The target is a DUF2383 domain-containing protein from Anaeromyxobacter. Its binding site lies mostly on helices, with loops at the edges, and mixes nonpolar and charged side chains.

Target sequence: MKESHVIAELSRLMELEIDALQAYDVAIAWVGGAGTTIGGELARFKVEHQRHALALHEALHALGGRAPDVEPDVQGVVIGALTPPLRRLNAQELLEAMRWNEQLTTAVYRKVLGTPLPADVRALVERAGDDEQRHLAWLEEALARAIWLDTSSVAALP

Starting minibinder, 92 residues: MTIEELEKIAESFKKELLEFFKNYLEDEDEEDLEELIEIEVDENNGTDEIEITIDVGDLKFQKFIFSDKTTEEVKKQLDEYLNFIKKVIKKL

Predicted structure:
């Protein structure tokens, strides 16, 4: 049986959503935790990434696809280099990495929308893609305002 | 922008990245370094795109750029992305 191109792209999206969670955890810690204004915004974005990963997982099962077996230990040094580079990044570099990851994720959502999709899968991809656009816009603004330089810059963010 | 313009920009990006790899990874054969960088430029009847994949050890960098961007926007994004890749690789 041939695998659908849609199943492959949804699997890729699910992996990207899970990969983002590690960077959000590090960024939340850098800004003083989820109780801060910026940390609270990042925590909401992280929850949205988790929700997207679960919804993509359910959609993949409904389509008869194989969901990727992406485990939390993908973040470790033993599994890959993501964790050591993230821990060595300064706040600006971490936000840059997060912005590039959101741009990639947004682009893959856009690519999938350009293909034929079942109506419920299309609705999921559209909603998740809109959420990712909001995350990207926020990260671009945070970078433009250089939020890592001053806690008073934190109060000026939307 | 045209697919030919995308191809020229992608080729320029690859050359710059290869030069960085040569200076940073001096023990590697140039042919092996070129295998780390995969760039595809696709034409799909009005939705041309660049897909860039770079595998360095356990790191994977991926980028999509769609042709509805201006030439200047694409060059700016790729210059910024190149600088980001260099920063990450130097911290390995």
């Amino acid at each position: 049986m041939k695998e659908s191109h849609v199943i492959a792209e949804l699997s890729r999206l699910m992996e990207l959503e899970i990969d983002a969670l590690q960077a959000y955890d590090v960024a939340i810690a850098w800004v003083g935790g989820a109780g801060t204004t910026i940390g609270g915004e990042l925590a909401r974005f992280k929850v949205e990434h988790q929700r997207h990963a679960l919804a993509l997982h359910e959609a993949l099962h409904a389509l008869g696809g194989r969901a990727p077996d992406v485990e939390p230990d993908v973040q470790g040094v033993v599994i890959g280099a993501l964790t050591p580079p993230l821990r060595r990044l300064n706040a600006q570099e971490l936000l840059e990495a997060m912005r590039w990851n959101e741009q990639l994720t947004t682009a893959v959502y856009r690519k999938v929308l350009g293909t034929p999709l079942p109506a419920d899968v299309r609705a999921l991809v559209e909603r998740a893609g809109d959420d990712e656009q909001r995350h990207l816009a926020w990260l671009e603004e945070a970078l433009a305002r250089a939020i890592w330089l001053d806690t008073s810059s934190v109060a000026a963010l939307p | 922008m045209t697919i030919e313009e995308l191809e020229k920009i992608a080729e320029s990006f690859k050359k710059e990245l290869l030069e960085f790899f040569k200076n940073y990874l001096e023990d590697e054969d140039e042919e092996d370094l070129e295998e780390l960088i995969e760039i595809e430029v696709d034409e799909n009847n009005g939705t041309d795109e660049i897909e860039i994949t770079i595998d360095v050890g356990d790191l994977k960098f991926q980028k999509f750029i769609f042709s509805d961007k201006t030439t200047e926007e694409v060059k700016k994004q790729l210059d910024e992305y190149l600088n980001f890749i260099k920063k990450v690789i130097k911290k390995l």

The binder's second and third strands and third helix face the site, much of which runs from target Glu93 through Trp100 to Lys111. All structures and binding effects here are computed predictions, not measurements. Each trial alters the working design, the best so far.

## Trial 1: positions 80 and 81

Swapping glutamate 80 to methionine and tyrosine 81 to histidine yields a far looser predicted binder. Both original residues, on the third helix, rest against target Trp100, and Glu80 forms a salt bridge with target Arg99. Methionine cannot make that bridge, but the variant has no reliable pose to inspect.

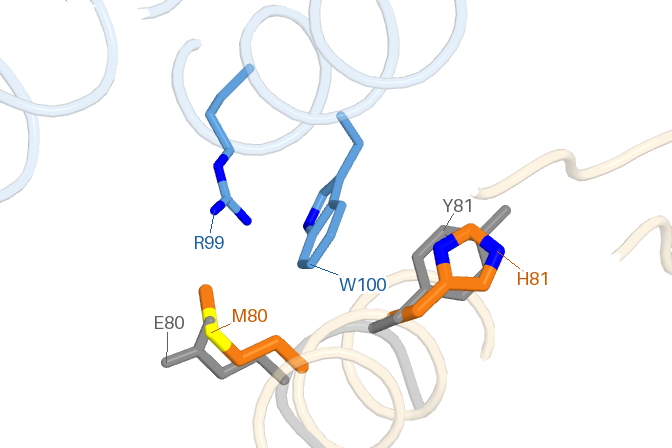
Glutamate 80 to methionine and tyrosine 81 to histidine, overlaid on the earlier pose, with old side chains gray, new ones orange, and target Arg99 and Trp100 blue. Dashes in these pictures mark polar contacts in a single prediction; the discussion ignores those that don't recur across predictions.

## Trial 2: positions 66 and 81

Changing phenylalanine 66 to aspartate and tyrosine 81 to valine is expected to lower affinity sharply. Binder Phe66, on the third strand, covers target Ala107 and Arg110, while Tyr81 meets target Trp100. The variant cannot be placed with confidence, perhaps because losing both rings removes too much packing surface.

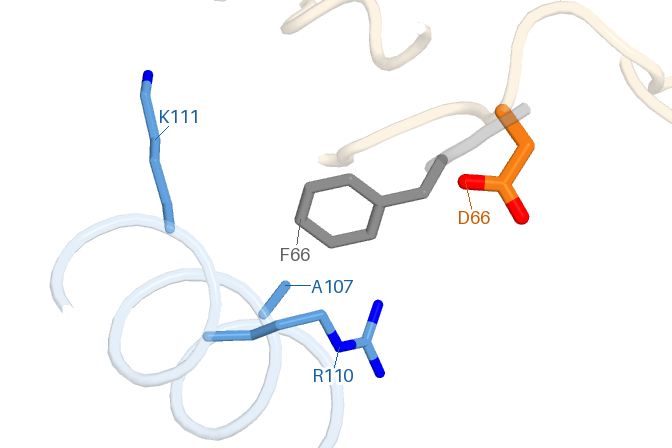
Phenylalanine 66 to aspartate, near target Ala107, Arg110 and Lys111.

## Trial 3: positions 58 and 81

For aspartate 58 to leucine with tyrosine 81 to alanine, the computed verdict is destabilizing for binding. Loop position 58 trades a faint touch on target Ala81 for faint ones on Leu82 and Pro85. Binder Ala81 still meets target Trp100, joined by binder Phe61, but a methyl group probably replaces a ring poorly.

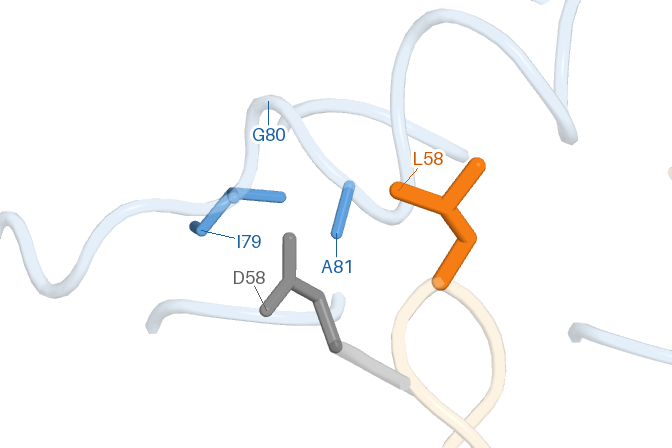
Aspartate 58 to leucine, near target Ile79, Gly80 and Ala81.

## Trial 4: position 92

Calculations indicate that leucine 92 to alanine favors complex formation. This terminal residue only grazes target Pro85 and Arg88 in either form, so local contacts do not explain the gain. Elsewhere, binder Asp42 acquires a salt bridge with target Lys111. Ala92 enters the working design.

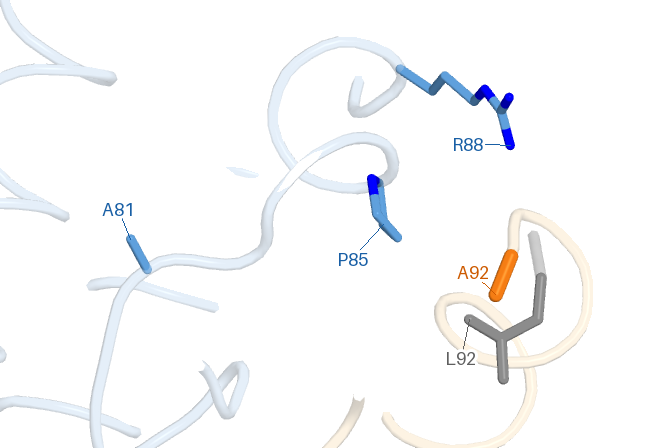
Leucine 92 to alanine, near target Pro85 and Arg88.

## Trial 5: position 92

If alanine 92 is swapped to aspartate, the target is predicted to find the binder a far looser partner. The light touches on target Pro85 and Arg88 vanish, and the acid finds no lasting partner. Such small losses hardly explain so large a drop. Ala92 stays.

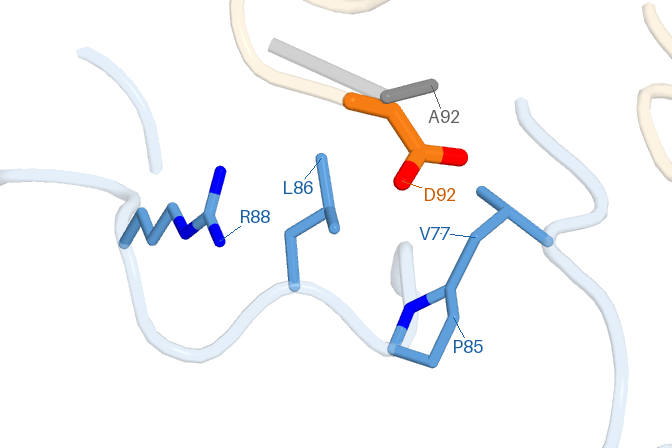
Alanine 92 to aspartate, near target Pro85, Leu86 and Arg88.

## Trial 6: positions 60 and 81

With lysine 60 to arginine and tyrosine 81 to phenylalanine, the modelled complex strengthens. Position 60, on the third strand, lets go of target Ile79, while Phe81 keeps a ring against target Trp100. Binder Gln62 gains a hydrogen bond to target Arg12 as binder Phe64 loses contact with that arginine, and binder Glu80 regains its bridge to target Arg99. Shedding the hydroxyl may suit the nonpolar contact, though neither swap is tested alone. Both are carried forward.

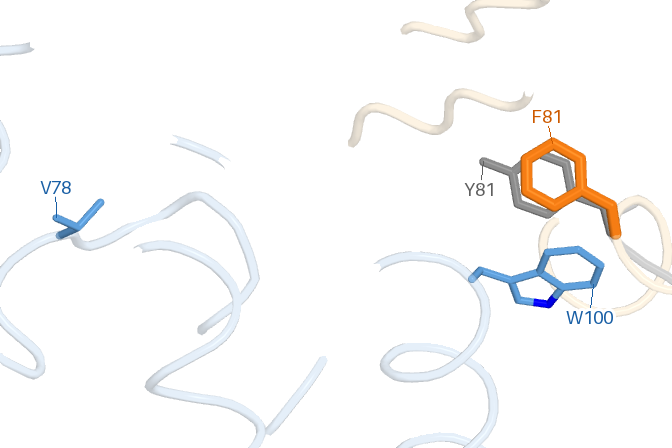
Tyrosine 81 to phenylalanine, near target Val78 and Trp100.

## Trial 7: positions 49 and 91

Swapping glutamate 49 to arginine and lysine 91 to proline yields a much looser predicted binder. Binder Glu49, on the second strand, pairs with target Lys111. Binder Lys91, ending the third helix, pairs with target Glu93 and hydrogen bonds to target Arg88. No dependable pose emerges, plausibly because arginine reverses one charge while proline removes the other and strains the helix.

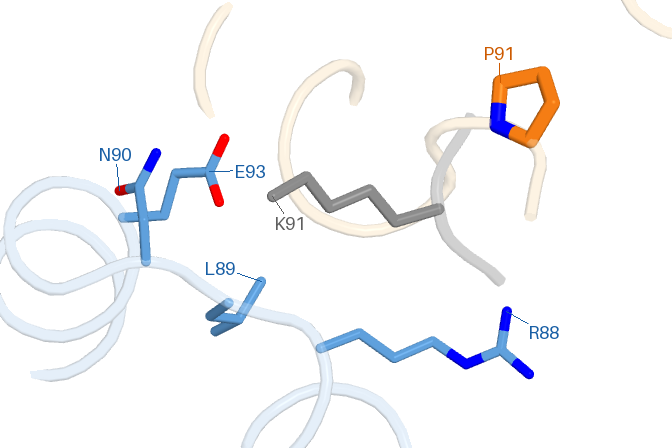
Lysine 91 to proline, overlaid on the earlier pose near target Arg88 and Glu93.

## Trial 8: positions 59 and 66

Changing leucine 59 to lysine and phenylalanine 66 to arginine is expected to lower affinity. On the third strand, Lys59 keeps leucine's contact with target Pro85, but Arg66 loses target Ala107 and sets a positive charge beside target Arg110. Binder Asp68 loses its bridge to that arginine, and binder Glu49 switches to it from target Lys111. Repulsion may be unsettling this charge network.

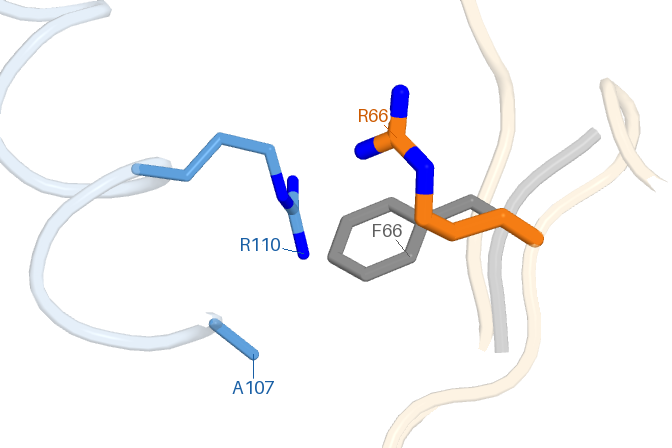
Phenylalanine 66 to arginine, near target Ala107 and Arg110.

## Trial 9: positions 47 and 84

For threonine 47 to glutamate with phenylalanine 84 to isoleucine, the computed verdict is strongly destabilizing for binding. Thr47, on the second strand, only brushes target Arg110, whereas Phe84, on the third helix, spans target Glu96, Ala97 and Trp100. Isoleucine may be too small for that patch, although no trustworthy pose confirms this.

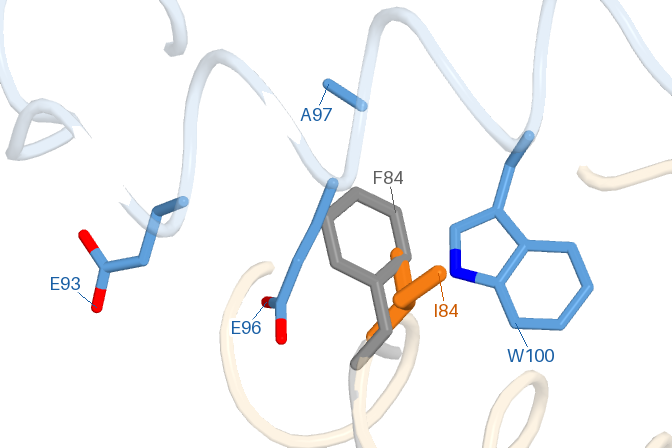
Phenylalanine 84 to isoleucine, overlaid on the earlier pose near target Glu96, Ala97 and Trp100.

## Trial 10: positions 77 and 88

Calculations indicate that glutamine 77 to tyrosine with valine 88 to lysine strongly disfavors complex formation. On the third helix, Gln77 hydrogen bonds to target Gln103, and Val88 lightly touches target Leu89. The variant's placement is uncertain. A bulky ring could disrupt the hydrogen bond, and a charge may fit poorly beside leucine.

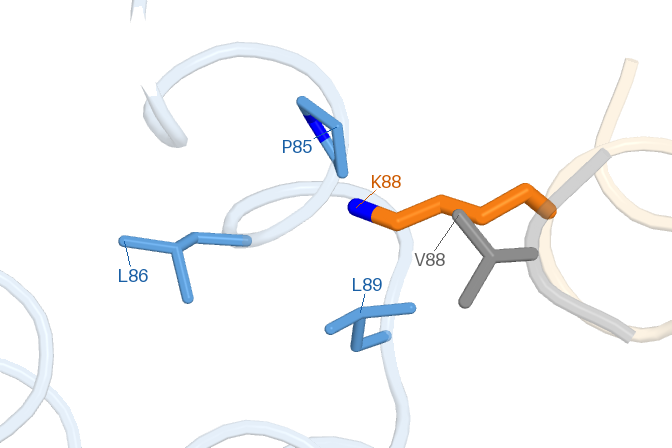
Valine 88 to lysine, overlaid on the earlier pose near target Pro85, Leu86 and Leu89.

## Trial 11: positions 80 and 81

Given glutamate 80 to methionine and phenylalanine 81 to leucine, the target is predicted to find the binder a much looser partner. Both new side chains still lie against target Trp100, and binder Phe64 regains contact with target Arg12, but the bridge to target Arg99 is gone. Nonpolar contact apparently cannot replace the charge, the ring, or both.

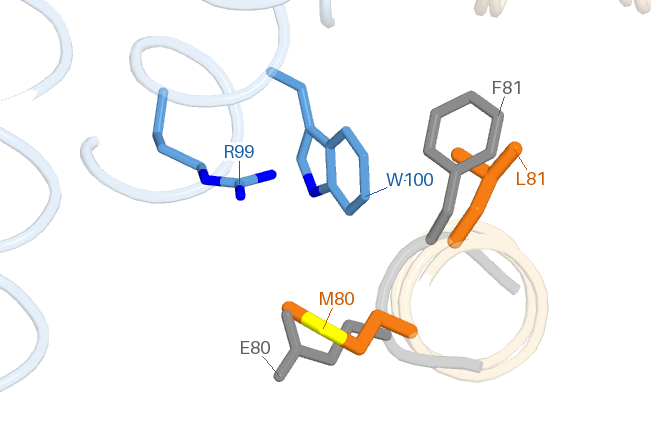
Glutamate 80 to methionine and phenylalanine 81 to leucine, near target Arg99 and Trp100.

## Trial 12: position 80

Owing to the swap of glutamate 80 to valine, the modelled complex weakens greatly. No reliable pose remains, and this lone swap shows that position 80 matters in itself. Valine, like methionine, cannot pair with target Arg99, which suggests a shared cause. It may also reach target Trp100 less well.

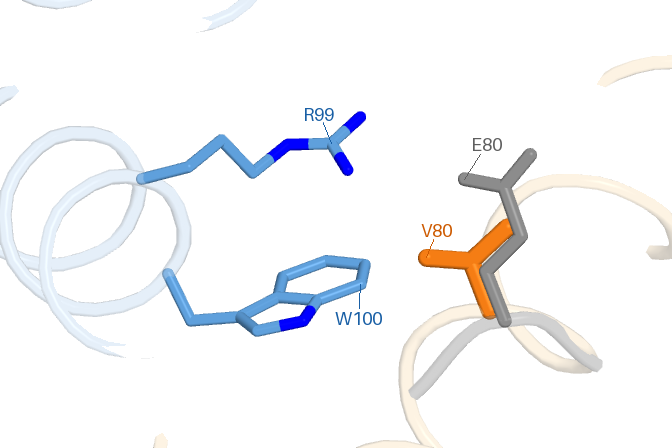
Glutamate 80 to valine, overlaid on the earlier pose near target Arg99 and Trp100.

## Trial 13: positions 84 and 91

Swapping phenylalanine 84 to isoleucine and lysine 91 to aspartate yields a far looser predicted binder. The ring over target Ala97 and Trp100 is removed, and an acid replaces the partner of target Glu93. Lost packing and repulsion are both plausible, but the new contacts cannot be established.

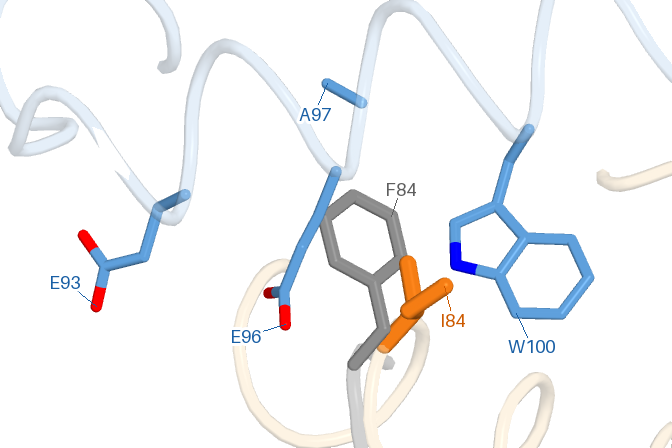
Phenylalanine 84 to isoleucine, overlaid on the earlier pose near target Glu93, Ala97 and Trp100.

## Trial 14: positions 62 and 91

Changing glutamine 62 to tyrosine and lysine 91 to methionine is expected to lower affinity steeply. Gln62, on the third strand, bonds to target Arg12 and leans on target Leu104. Tyrosine may crowd that spot, and methionine lacks the charge that pairs with target Glu93. With the pose uncertain, either could be responsible.

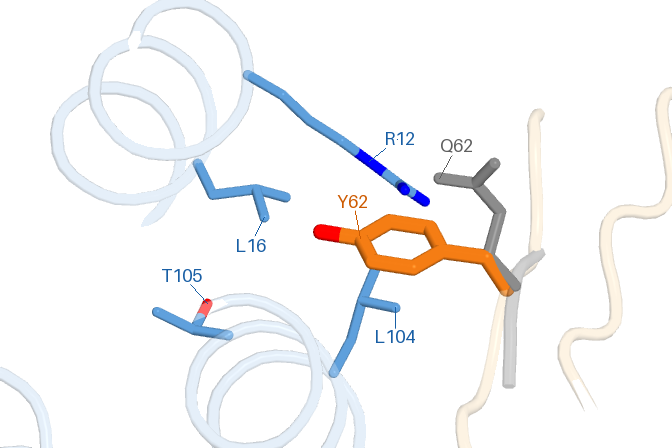
Glutamine 62 to tyrosine, overlaid on the earlier pose near target Arg12 and Leu104.

## Trial 15: positions 49 and 64

For glutamate 49 to lysine with phenylalanine 64 to asparagine, the computed verdict is severely destabilizing for binding. Phe64, on the third strand, covers target Leu104, Ala107, Val108 and Lys111, a largely nonpolar patch that probably suits asparagine poorly. Lys49 could repel target Lys111, which glutamate attracts. No convincing pose is found.

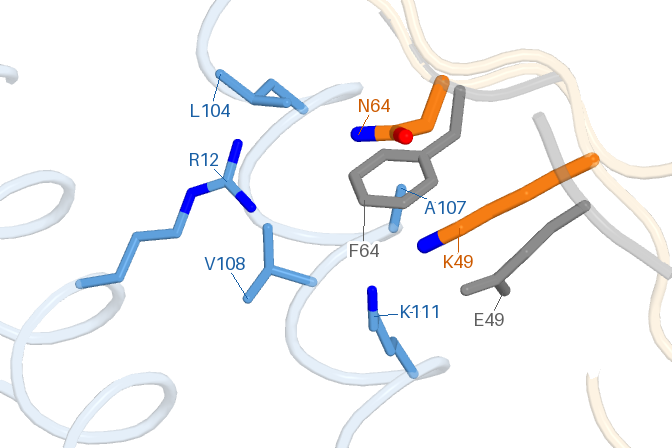
Phenylalanine 64 to asparagine and glutamate 49 to lysine, overlaid on the earlier pose near target Leu104, Val108 and Lys111.

## Trial 16: positions 59 and 64

Calculations indicate that leucine 59 to methionine with phenylalanine 64 to isoleucine favors complex formation. Position 59 shifts from target Pro85 to Pro84, and Ile64 retains only target Leu104 and Ala107. Binder Asn44 now lies against target Lys111 and hydrogen bonds to its backbone, binder Asn45 reaches target Gly114, and binder Asp42 loses its bridge. The smaller, still nonpolar isoleucine may let the strands settle differently, though credit belongs to the pair. Both swaps are kept.

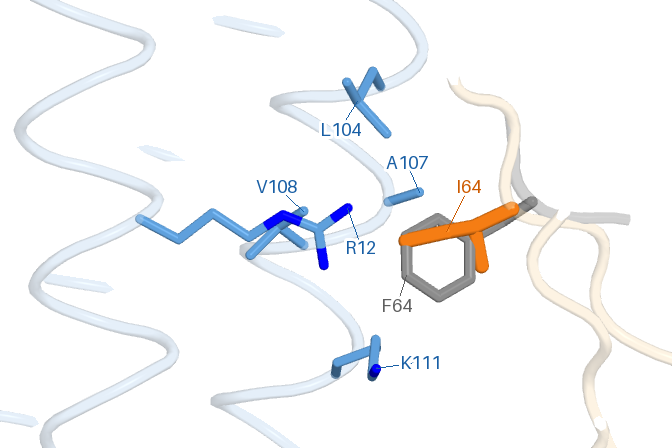
Phenylalanine 64 to isoleucine, near target Leu104, Ala107 and Lys111.

## What the target wants

The best design comes from trial 16, carries Met59, Arg60, Ile64, Phe81 and Ala92, and is predicted to bind far better than the start, with a confidently modelled interface.

Final sequence: MTIEELEKIAESFKKELLEFFKNYLEDEDEEDLEELIEIEVDENNGTDEIEITIDVGDMRFQKIIFSDKTTEEVKKQLDEFLNFIKKVIKKA

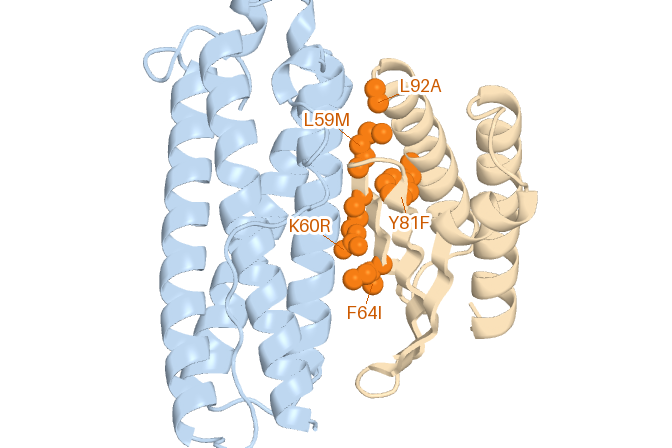
The final complex, with the target pale blue, the binder pale orange, and side chains that differ from the start as orange spheres.

The predictions favor a nonpolar center: aromatic rings at binder positions 81 and 84 against target Trp100, phenylalanine at 66 over target Ala107, and hydrophobic side chains at 59 and 64, where a ring is unnecessary. At binder position 92, alanine fares best of the three residues tried.

Around that center, they favor complementary charges, with binder Glu49, Glu80 and Lys91 facing target Lys111, Arg99 and Glu93, respectively, and hydrogen-bonding glutamines at binder positions 62 and 77. Binder Glu51, Asp68 and Lys87 add salt bridges that no swap tests. Although most evidence comes from paired swaps, the predictions argue against removing or reversing the tested charges, shrinking the rings beside target Trp100, or placing polar side chains on the nonpolar patch.